# Side-chain recognition between a helical minibinder and TcyC

Target, the L-cystine import ATP-binding protein TcyC from Actinomycetota: MTAITTTAATTTSLKDAPFTLTATGLTKTFGNRTLWDGFSFTAESGTMTAITGPSGAGKTTLLNCVGLLEGFDAGQIVYGPWSFTGGPRHHVGARERSCLREVLGFLFQNYGLVETWNVRRNLMVPLRNRRGLTSRARDSMIAQALERVGLPGTQTTMIYTLSGGEQQRVALARLILKNPSVVLADEPTSALDHANRDLVLGVLRQLADDGALVLIATHSDHVADRCTGQVGLSPADQERRHGAGQRPAATSPS

Starting minibinder, 63 residues: MSDERGFRRFFELADYLYRRRGGRESDEDVIRYFFDILGFSEDDKRIFRLFLRAFRRYLRRRR

The two are predicted to dock like this:
């Protein structure tokens, strides 16, 4: 049995070997509104897993909780050596922050780009602290990431001049450069035309093929069908599906 | 393009996360987690403080 440590950042990454994400008994309440009550699922590294469900079922909240950006009231989330337990007081200490920095990557629906910076400056963010990289190496990595997302030669372009689809692809390039083991993508194709959607999904697939665990929150059956598996959310009454009596108030997907 | 406009998408996301935490966690912690998951470094203390100061102005204007 091989012992795995998390201290050797250059030679040991969570995704260097297969791993499983296990969420057990997740419970989340906002005031008197219950989002999940005992929700459980698993996902495997090397795969893309769709998180599906109607608007308001907690898809974004689930990604935020897995990403340590939001607390949950009960249950546990585990991936590799990382374990996080829910509770009334959510605390993110130095160990959890190292997981945010080294393991997790998030592709936000709102992109998370600084609009008054150019492309290069936004993409330098995950590279700035990497010791042993020359300026030439950083620029080469940026150029390669931009090539992968179909935006070669845009390094000096200001973010605010880009379309929403182009901004999403810059955010995807930043994600590639961060090189996470757990990728959380929130509606990554919702504002994209057909060709750009396929490009984004193809890049996410490549991250999974390279060993990452990819979770994609989506309301699109087409996107979900492109994933390795699916995890369905429904408001609070998911455990009552055995009797086929699940009829929440009918709402169209947004 | 002022710092407020250039950071608007950042602050909308940070504000969303801040509200979801019930306002009991510090605004500084929210920005710090956001910085960590996107790959920002605390070695750039000037950038972090600039963002935090601007975020606090944003929150006051949100009412």
């Amino acid at each position: 049995m091989t012992a795995i440590t998390t201290t050797a950042a250059t030679t040991t990454s969570l995704k260097d070997a297969p791993f499983t994400l296990t969420a057990t008994g997740l419970t989340k309440t906002f005031g008197n509104r219950t989002l999940w009550d005992g929700f459980s699922f698993t996902a495997e590294s090397g795969t893309m897993t769709a998180i599906t469900g109607p608007s308001g079922a907690g898809k974004t909240t689930l990604l935020n909780c897995v990403g340590l950006l939001e607390g949950f009231d009960a249950g546990q989330i585990v991936y590799g050596p990382w374990s996080f337990t829910g509770g009334p007081r959510h605390h993110v200490g130095a160990r959890e922050r190292s997981c945010l920095r080294e393991v997790l990557g998030f592709l936000f629906q709102n992109y998370g780009l600084v609009e008054t910076w150019n492309v290069r400056r936004n993409l330098m963010v995950p590279l700035r602290n990497r010791r042993g990289l020359t300026s030439r190496a950083r620029d080469s990595m940026i150029a390669q990431a931009l090539e992968r997302v179909g935006l070669p030669g845009t390094q000096t372009t200001m973010i605010y001049t880009l379309s929403g689809g182009e901004q999403q692809r810059v955010a995807l390039a930043r994600l590639i450069l961060k090189n996470p083991s757990v990728v959380l993508a929130d509606e990554p194709t919702s504002a994209l035309d057909h060709a750009n959607r396929d490009l984004v999904l193809g890049v996410l697939r490549q991250l999974a093929d390279d060993g990452a665990l990819v979770l994609i929150a989506t309301h699109s059956d087409h996107v979900a069908d492109r994933c390795t598996g699916q995890v369905g959310l429904s408001p609070a009454d998911q455990e009552r599906r055995h009797g086929a009596g699940q009829r929440p108030a009918a709402t169209s997907p947004s | 393009m002022s710092d407020e406009r250039g950071f608007r998408r950042f602050f909308e996301l940070a504000d969303y996360l801040y509200r979801r935490r019930g306002g009991r966690e510090s605004d500084e912690d929210v920005i710090r987690y956001f910085f960590d998951i996107l790959g920002f470094s605390e070695d750039d203390k000037r950038i972090f403080r600039l963002f935090l100061r601007a975020f606090r102005r944003y929150l006051r204007r949100r009412r």

The site on TcyC combines a hydrophobic patch (Leu69, Leu100, Phe106, Phe108) with a loop running from Asn110 to Trp117. Charged target residues, including Glu70, Arg97, Glu115 and Arg128, border these surfaces. The binder lays its first helix along the loop and toward Glu70, sets its second helix on the patch, and reaches Arg128 with the loop that follows.

All structures and binding effects here are computed, and only experiments could confirm them. Each variant is one swap in the current lead, which is initially the starting design.

## 1. Ile37Leu

According to the structural model, Ile37Leu leaves binding essentially unaffected. Binder residue 37, in the second helix, sits against the target's Leu69, Leu100, Leu104, Phe106 and Phe108, with a backbone hydrogen bond to Lys178. Leucine keeps all these partners, suggesting that the patch accepts either branching pattern at this size. The current lead retains isoleucine.

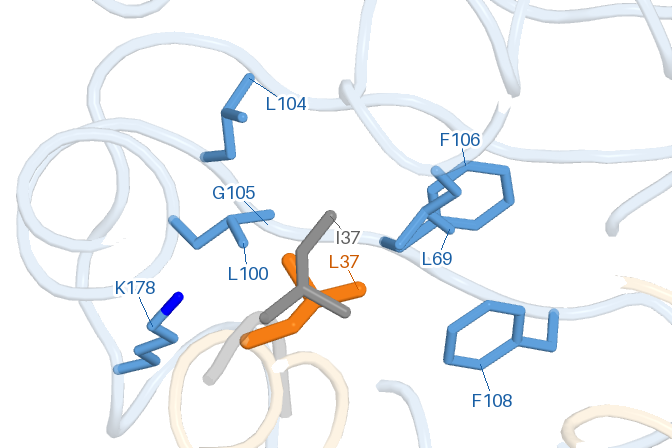
Ile37Leu beside target Leu69, Leu100, Phe106 and Phe108, with the old side chain gray, the new one orange and target residues blue. These views use one predicted model apiece and draw its polar contacts as dashes; the text counts only contacts that most of the models share.

## 2. Arg9Tyr

With Arg9Tyr in place, predicted binding falls. Arg9, in the binder's first helix, lies against the target's Asn110, Tyr111 and Glu115 and forms a salt bridge with the last. Tyrosine preserves a backbone hydrogen bond to Asn110 but loses the Tyr111 contact and the salt bridge. A neutral ring is probably a poor substitute beside this carboxylate, and Arg9 stays.

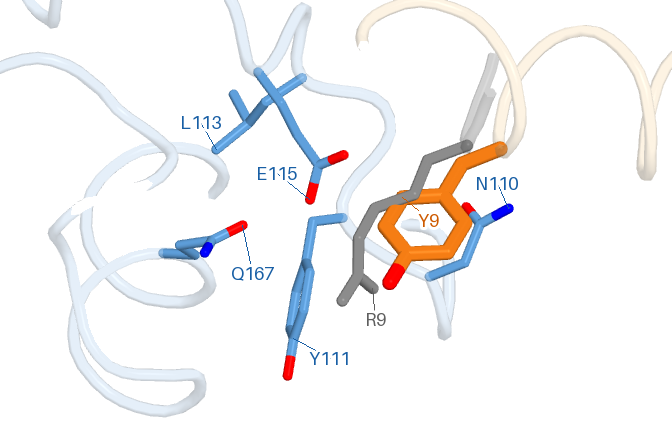
Arg9Tyr with target Asn110, Tyr111 and Glu115.

## 3. Arg20Ala

The Arg20Ala variant is predicted to bind about as strongly as the current lead. Farther along the first helix, Arg20 rests on the target's Phe30 and pairs with Glu70, whereas alanine hardly reaches either. New contacts from binder Arg21 to target Leu69 and binder Glu25 to target His90 may compensate, or the salt bridge may contribute little. The swap is not adopted.

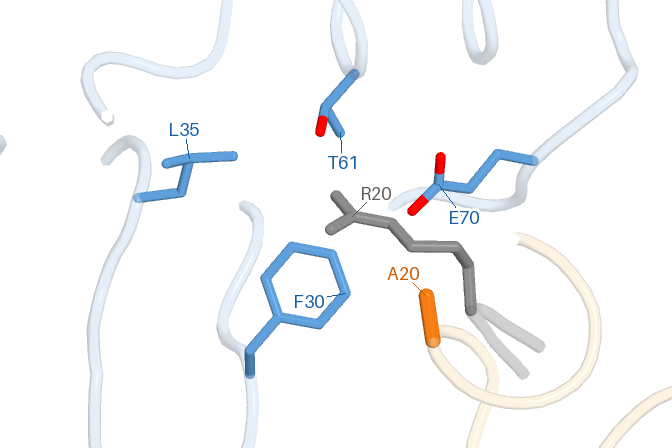
Arg20Ala with target Phe30, Thr61 and Glu70.

## 4. Phe10Arg

According to the model, Phe10Arg greatly decreases binding. The binder's Phe10 projects from the first helix onto Gly112, Leu113 and Val114 of the target loop. The arginine variant cannot be placed reliably on the target, so its contacts are unknown. A plausible cause is the cost of pressing a charged group against a nonpolar surface. Phe10 remains.

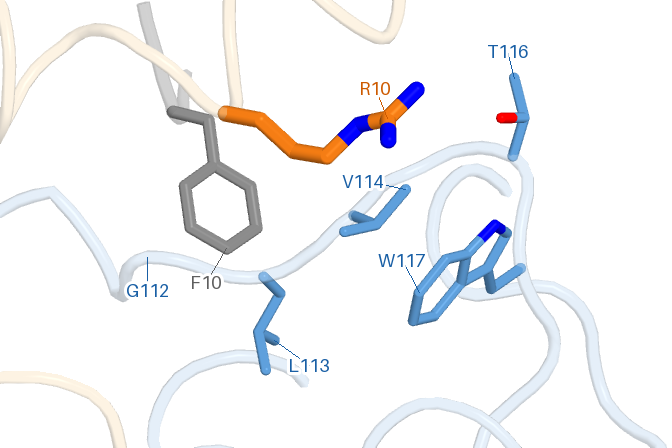
Phe10Arg, with the variant laid onto the earlier design's pose, near target Gly112, Leu113 and Val114.

## 5. Arg20Tyr

With Arg20Tyr in place, computed binding falls. Tyrosine gives up arginine's contacts with target Phe30 and Glu70 and finds no lasting partner, while binder Leu38 loses contact with target Phe108. Since alanine is tolerated, the missing salt bridge cannot be the whole explanation; the rigid ring may be awkward to accommodate. The current lead is unchanged.

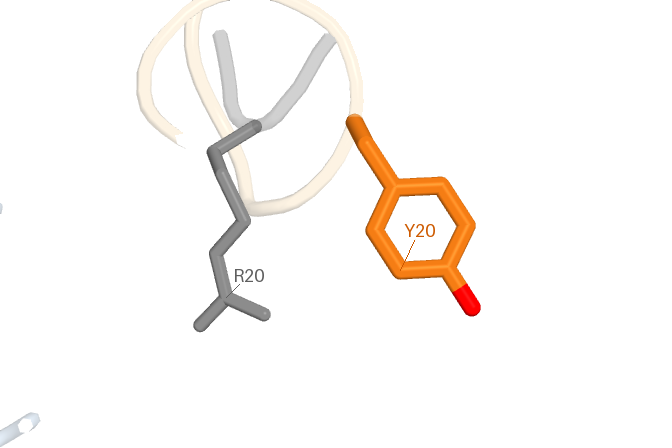
Arg20Tyr, with the old binder laid onto the new pose and no target residue close enough to draw.

## 6. Gly39Pro

The Gly39Pro variant is expected to bind less strongly than the current lead. Gly39, in the loop after the binder's second helix, only grazes the target. Proline settles against target Val125 and Pro126 and adds a backbone hydrogen bond to Arg128. However, binder Ile37 loses target Leu104, and both Ile37 and Leu38 lose target Phe108. Proline's constrained backbone may buy contacts at the edge by disturbing the central packing. Glycine is kept.

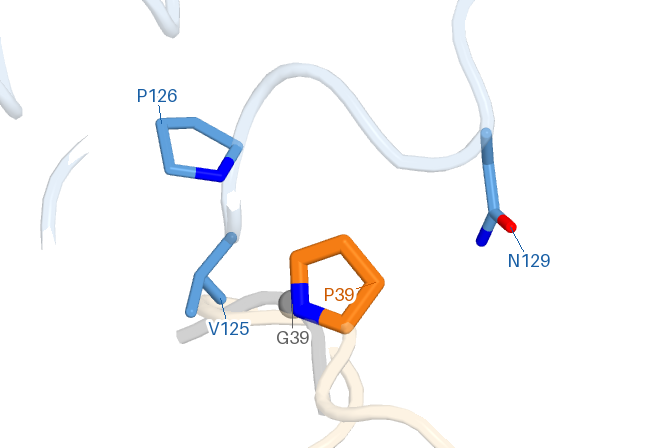
Gly39Pro, with the old binder laid onto the new pose, near target Val125, Pro126 and Asn129.

## 7. Glu42Arg

According to the model, Glu42Arg leaves binding about the same. In that same binder loop, Glu42 forms a salt bridge with the target's Arg97. Arginine instead lies against target Arg101, bringing positive charge close to both target arginines. Tolerance of this reversal suggests a peripheral position where water screens the charges. The current lead keeps Glu42.

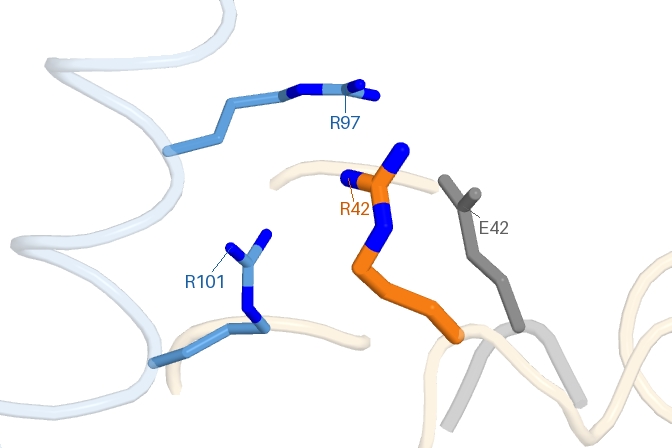
Glu42Arg with target Arg97 and Arg101.

## 8. Ile37Trp

With Ile37Trp in place, predicted binding drops. Tryptophan retains target Leu69, Phe106, Phe108 and the backbone bond to Lys178, but loses Leu100 and Leu104. Nearby, binder Phe34 and Asp36 lose their contacts with target Phe108 and Leu100, respectively. The indole seems too bulky for a space that suits isoleucine and leucine, and it is not carried forward.

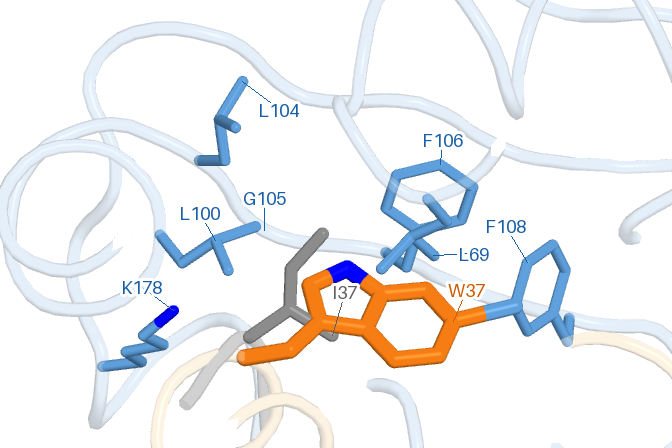
Ile37Trp among target Leu69, Leu100, Leu104, Phe106 and Phe108.

## 9. Leu50Trp

The Leu50Trp variant is predicted to bind more strongly than the current lead. Position 50 lies in the binder's third helix, and neither side chain makes steady contact with the target. Elsewhere, binder Phe7 gains target Trp117 and binder Asp43 gains target Asn129, while Ile37 loses target Phe108. The larger ring may adjust how the binder's helices sit together, although the contacts do not establish a cause. This variant becomes the current lead.

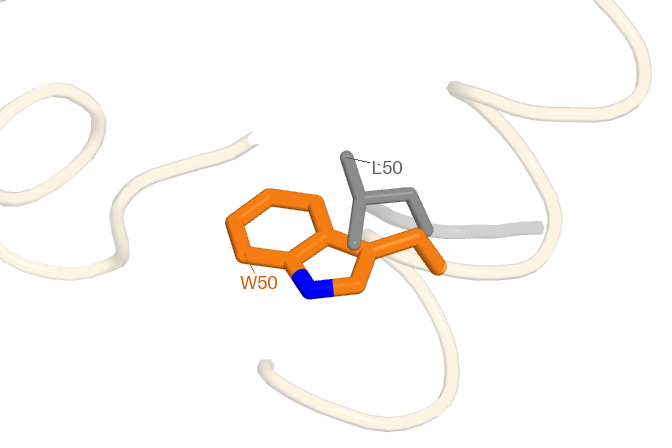
Leu50Trp, with no target residue close enough to draw.

## 10. Arg9Ser

According to the model, Arg9Ser sharply decreases binding. In the current lead, Arg9 still pairs with target Glu115 and contacts Asn110, including through a backbone hydrogen bond. Serine loses these interactions and only brushes Glu115. Taken with the tyrosine result, this suggests that both reach and positive charge matter here: tyrosine lacks the charge, and serine lacks both. Arg9 is retained.

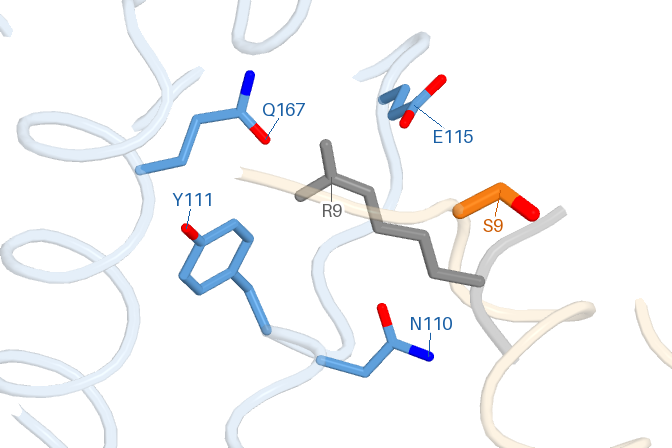
Arg9Ser with target Asn110, Tyr111 and Glu115.

## 11. Glu25Ala

With Glu25Ala in place, computed binding falls. Glu25, in the loop between the binder's first two helices, makes only glancing contact with target His90 and Val92, and alanine has no steady partner. Packing shifts elsewhere, and a hydrogen bond from binder Arg20 to target Thr61 disappears. So little direct contact hardly explains the decline, which may reflect a role in shaping the binder's loop. Glu25 stays.

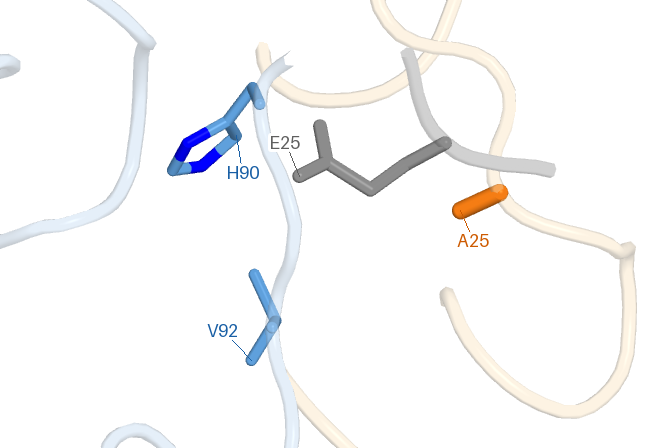
Glu25Ala with target His90 and Val92.

## 12. Phe10Ile

The Phe10Ile variant is expected to bind about as strongly as the current lead. Isoleucine keeps contact with target Gly112 but not with Leu113 or Val114, while binder Asp36 and Phe40 gain packing against target Arg97 and Trp117, respectively. An aromatic ring appears dispensable at position 10 provided the side chain remains nonpolar. The current lead does not change.

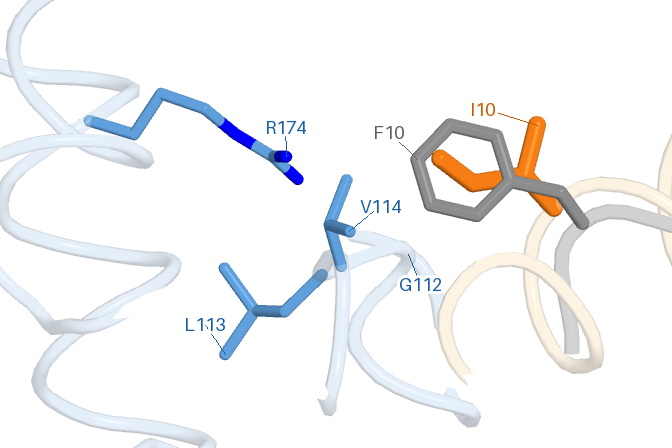
Phe10Ile beside target Gly112, Leu113 and Val114.

## 13. Ile37Val

According to the model, Ile37Val decreases binding. Valine, one carbon smaller, still meets target Leu69, Leu100 and Leu104 and picks up Phe108, but it loses Gly67 and Phe106. It probably fills the patch less completely. With tryptophan also unfavorable and leucine neutral, the preferred size range looks narrow, and Ile37 is kept.

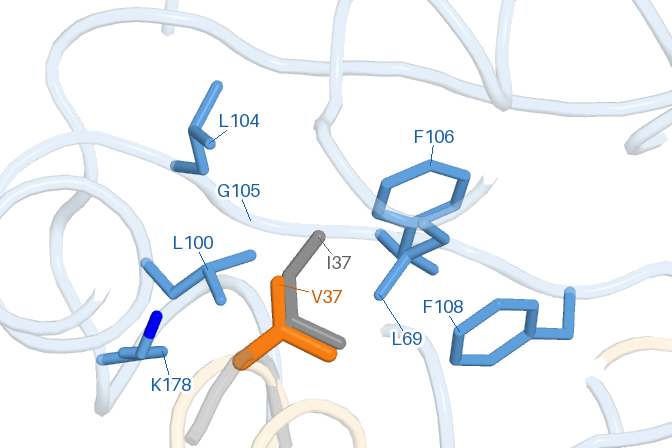
Ile37Val among target Leu69, Leu100, Leu104, Phe106 and Phe108.

## 14. Arg20Lys

With Arg20Lys in place, predicted binding falls steeply. Lysine keeps the contact with target Phe30 but loses the Glu70 salt bridge and the Thr61 hydrogen bond. Binder Arg9 also loses its backbone bond to target Asn110. Conserving charge evidently need not conserve arginine's interactions. Still, alanine was tolerated in the earlier lead, so these contacts do not fully account for so large a drop. Arg20 remains.

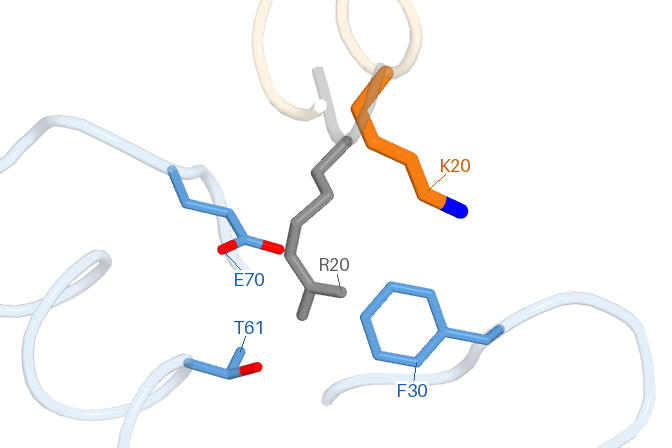
Arg20Lys with target Phe30, Thr61 and Glu70.

## 15. Phe10Leu

The Phe10Leu variant is predicted to bind more strongly than the current lead. Unlike isoleucine, leucine preserves all of phenylalanine's contacts with target Gly112, Leu113 and Val114. Binder Tyr16 also gains a hydrogen bond to target Asn64, although binder Phe34 and Asp43 each lose a contact. Leucine branches farther from the backbone than isoleucine and is smaller than phenylalanine, which may let it cover the loop while seating the helix better. It joins Trp50 in the current lead.

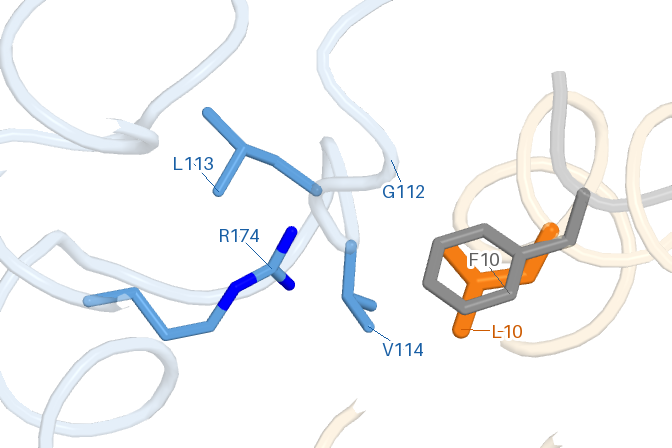
Phe10Leu beside target Gly112, Leu113 and Val114.

## 16. Arg24Lys

According to the model, Arg24Lys leaves binding largely unaffected. Residue 24 lies in the loop after the binder's first helix, and neither side chain holds a contact with the target. Exchanging one positive residue for another seems to matter little where there is no partner to satisfy. The current lead keeps Arg24.

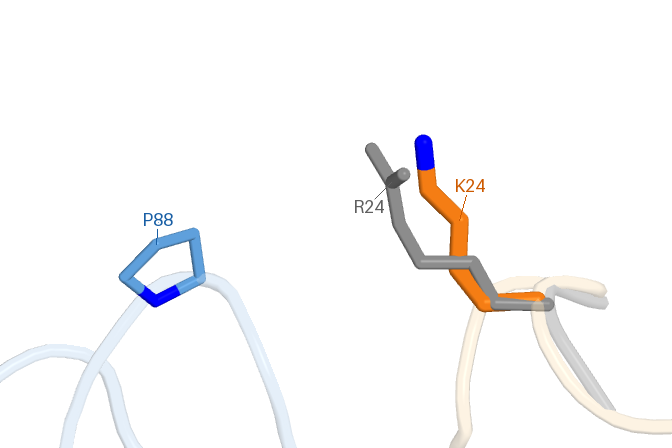
Arg24Lys near target Pro88.

## The resulting design and what TcyC favors

The best design overall is Phe10Leu/Leu50Trp, with a confidently modelled interface and far better predicted binding than the start.

Final sequence: MSDERGFRRLFELADYLYRRRGGRESDEDVIRYFFDILGFSEDDKRIFRWFLRAFRRYLRRRR

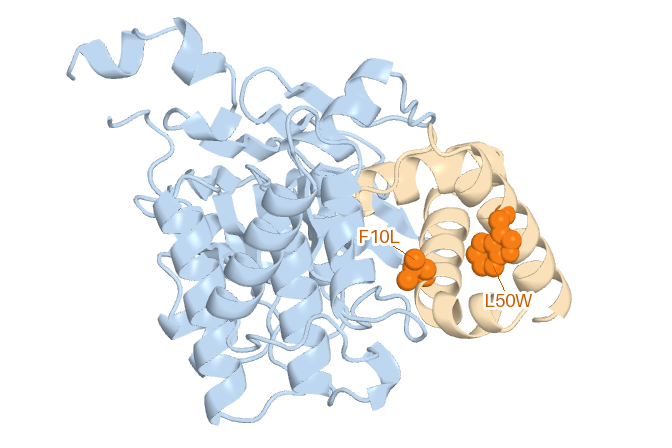
The whole final complex, with the target pale blue, the binder pale orange and the side chains that differ from the start as orange spheres.

The predictions favor two well-fitted aliphatic anchors on the binder. Position 37 suits isoleucine or leucine against the target patch around Leu69, Leu100 and Phe106. Position 10 needs a nonpolar side chain over target Gly112 to Val114, with leucine the best of those tried. Beside it, binder Arg9 supplies the reach and charge to engage target Glu115.

Away from these anchors, the models favor tryptophan at binder position 50 and retaining Glu25 and Gly39, though none makes much direct contact. Binder position 20 is safest as arginine, with alanine tolerated in the starting design, while positions 24 and 42 each accept the swap tested.

The changes to avoid, on these predictions, are arginine at binder position 10, tyrosine or serine at 9, valine or tryptophan at 37, lysine or tyrosine at 20, alanine at 25 and proline at 39. Fit at the central contacts appears to count for more than extra contacts at the rim.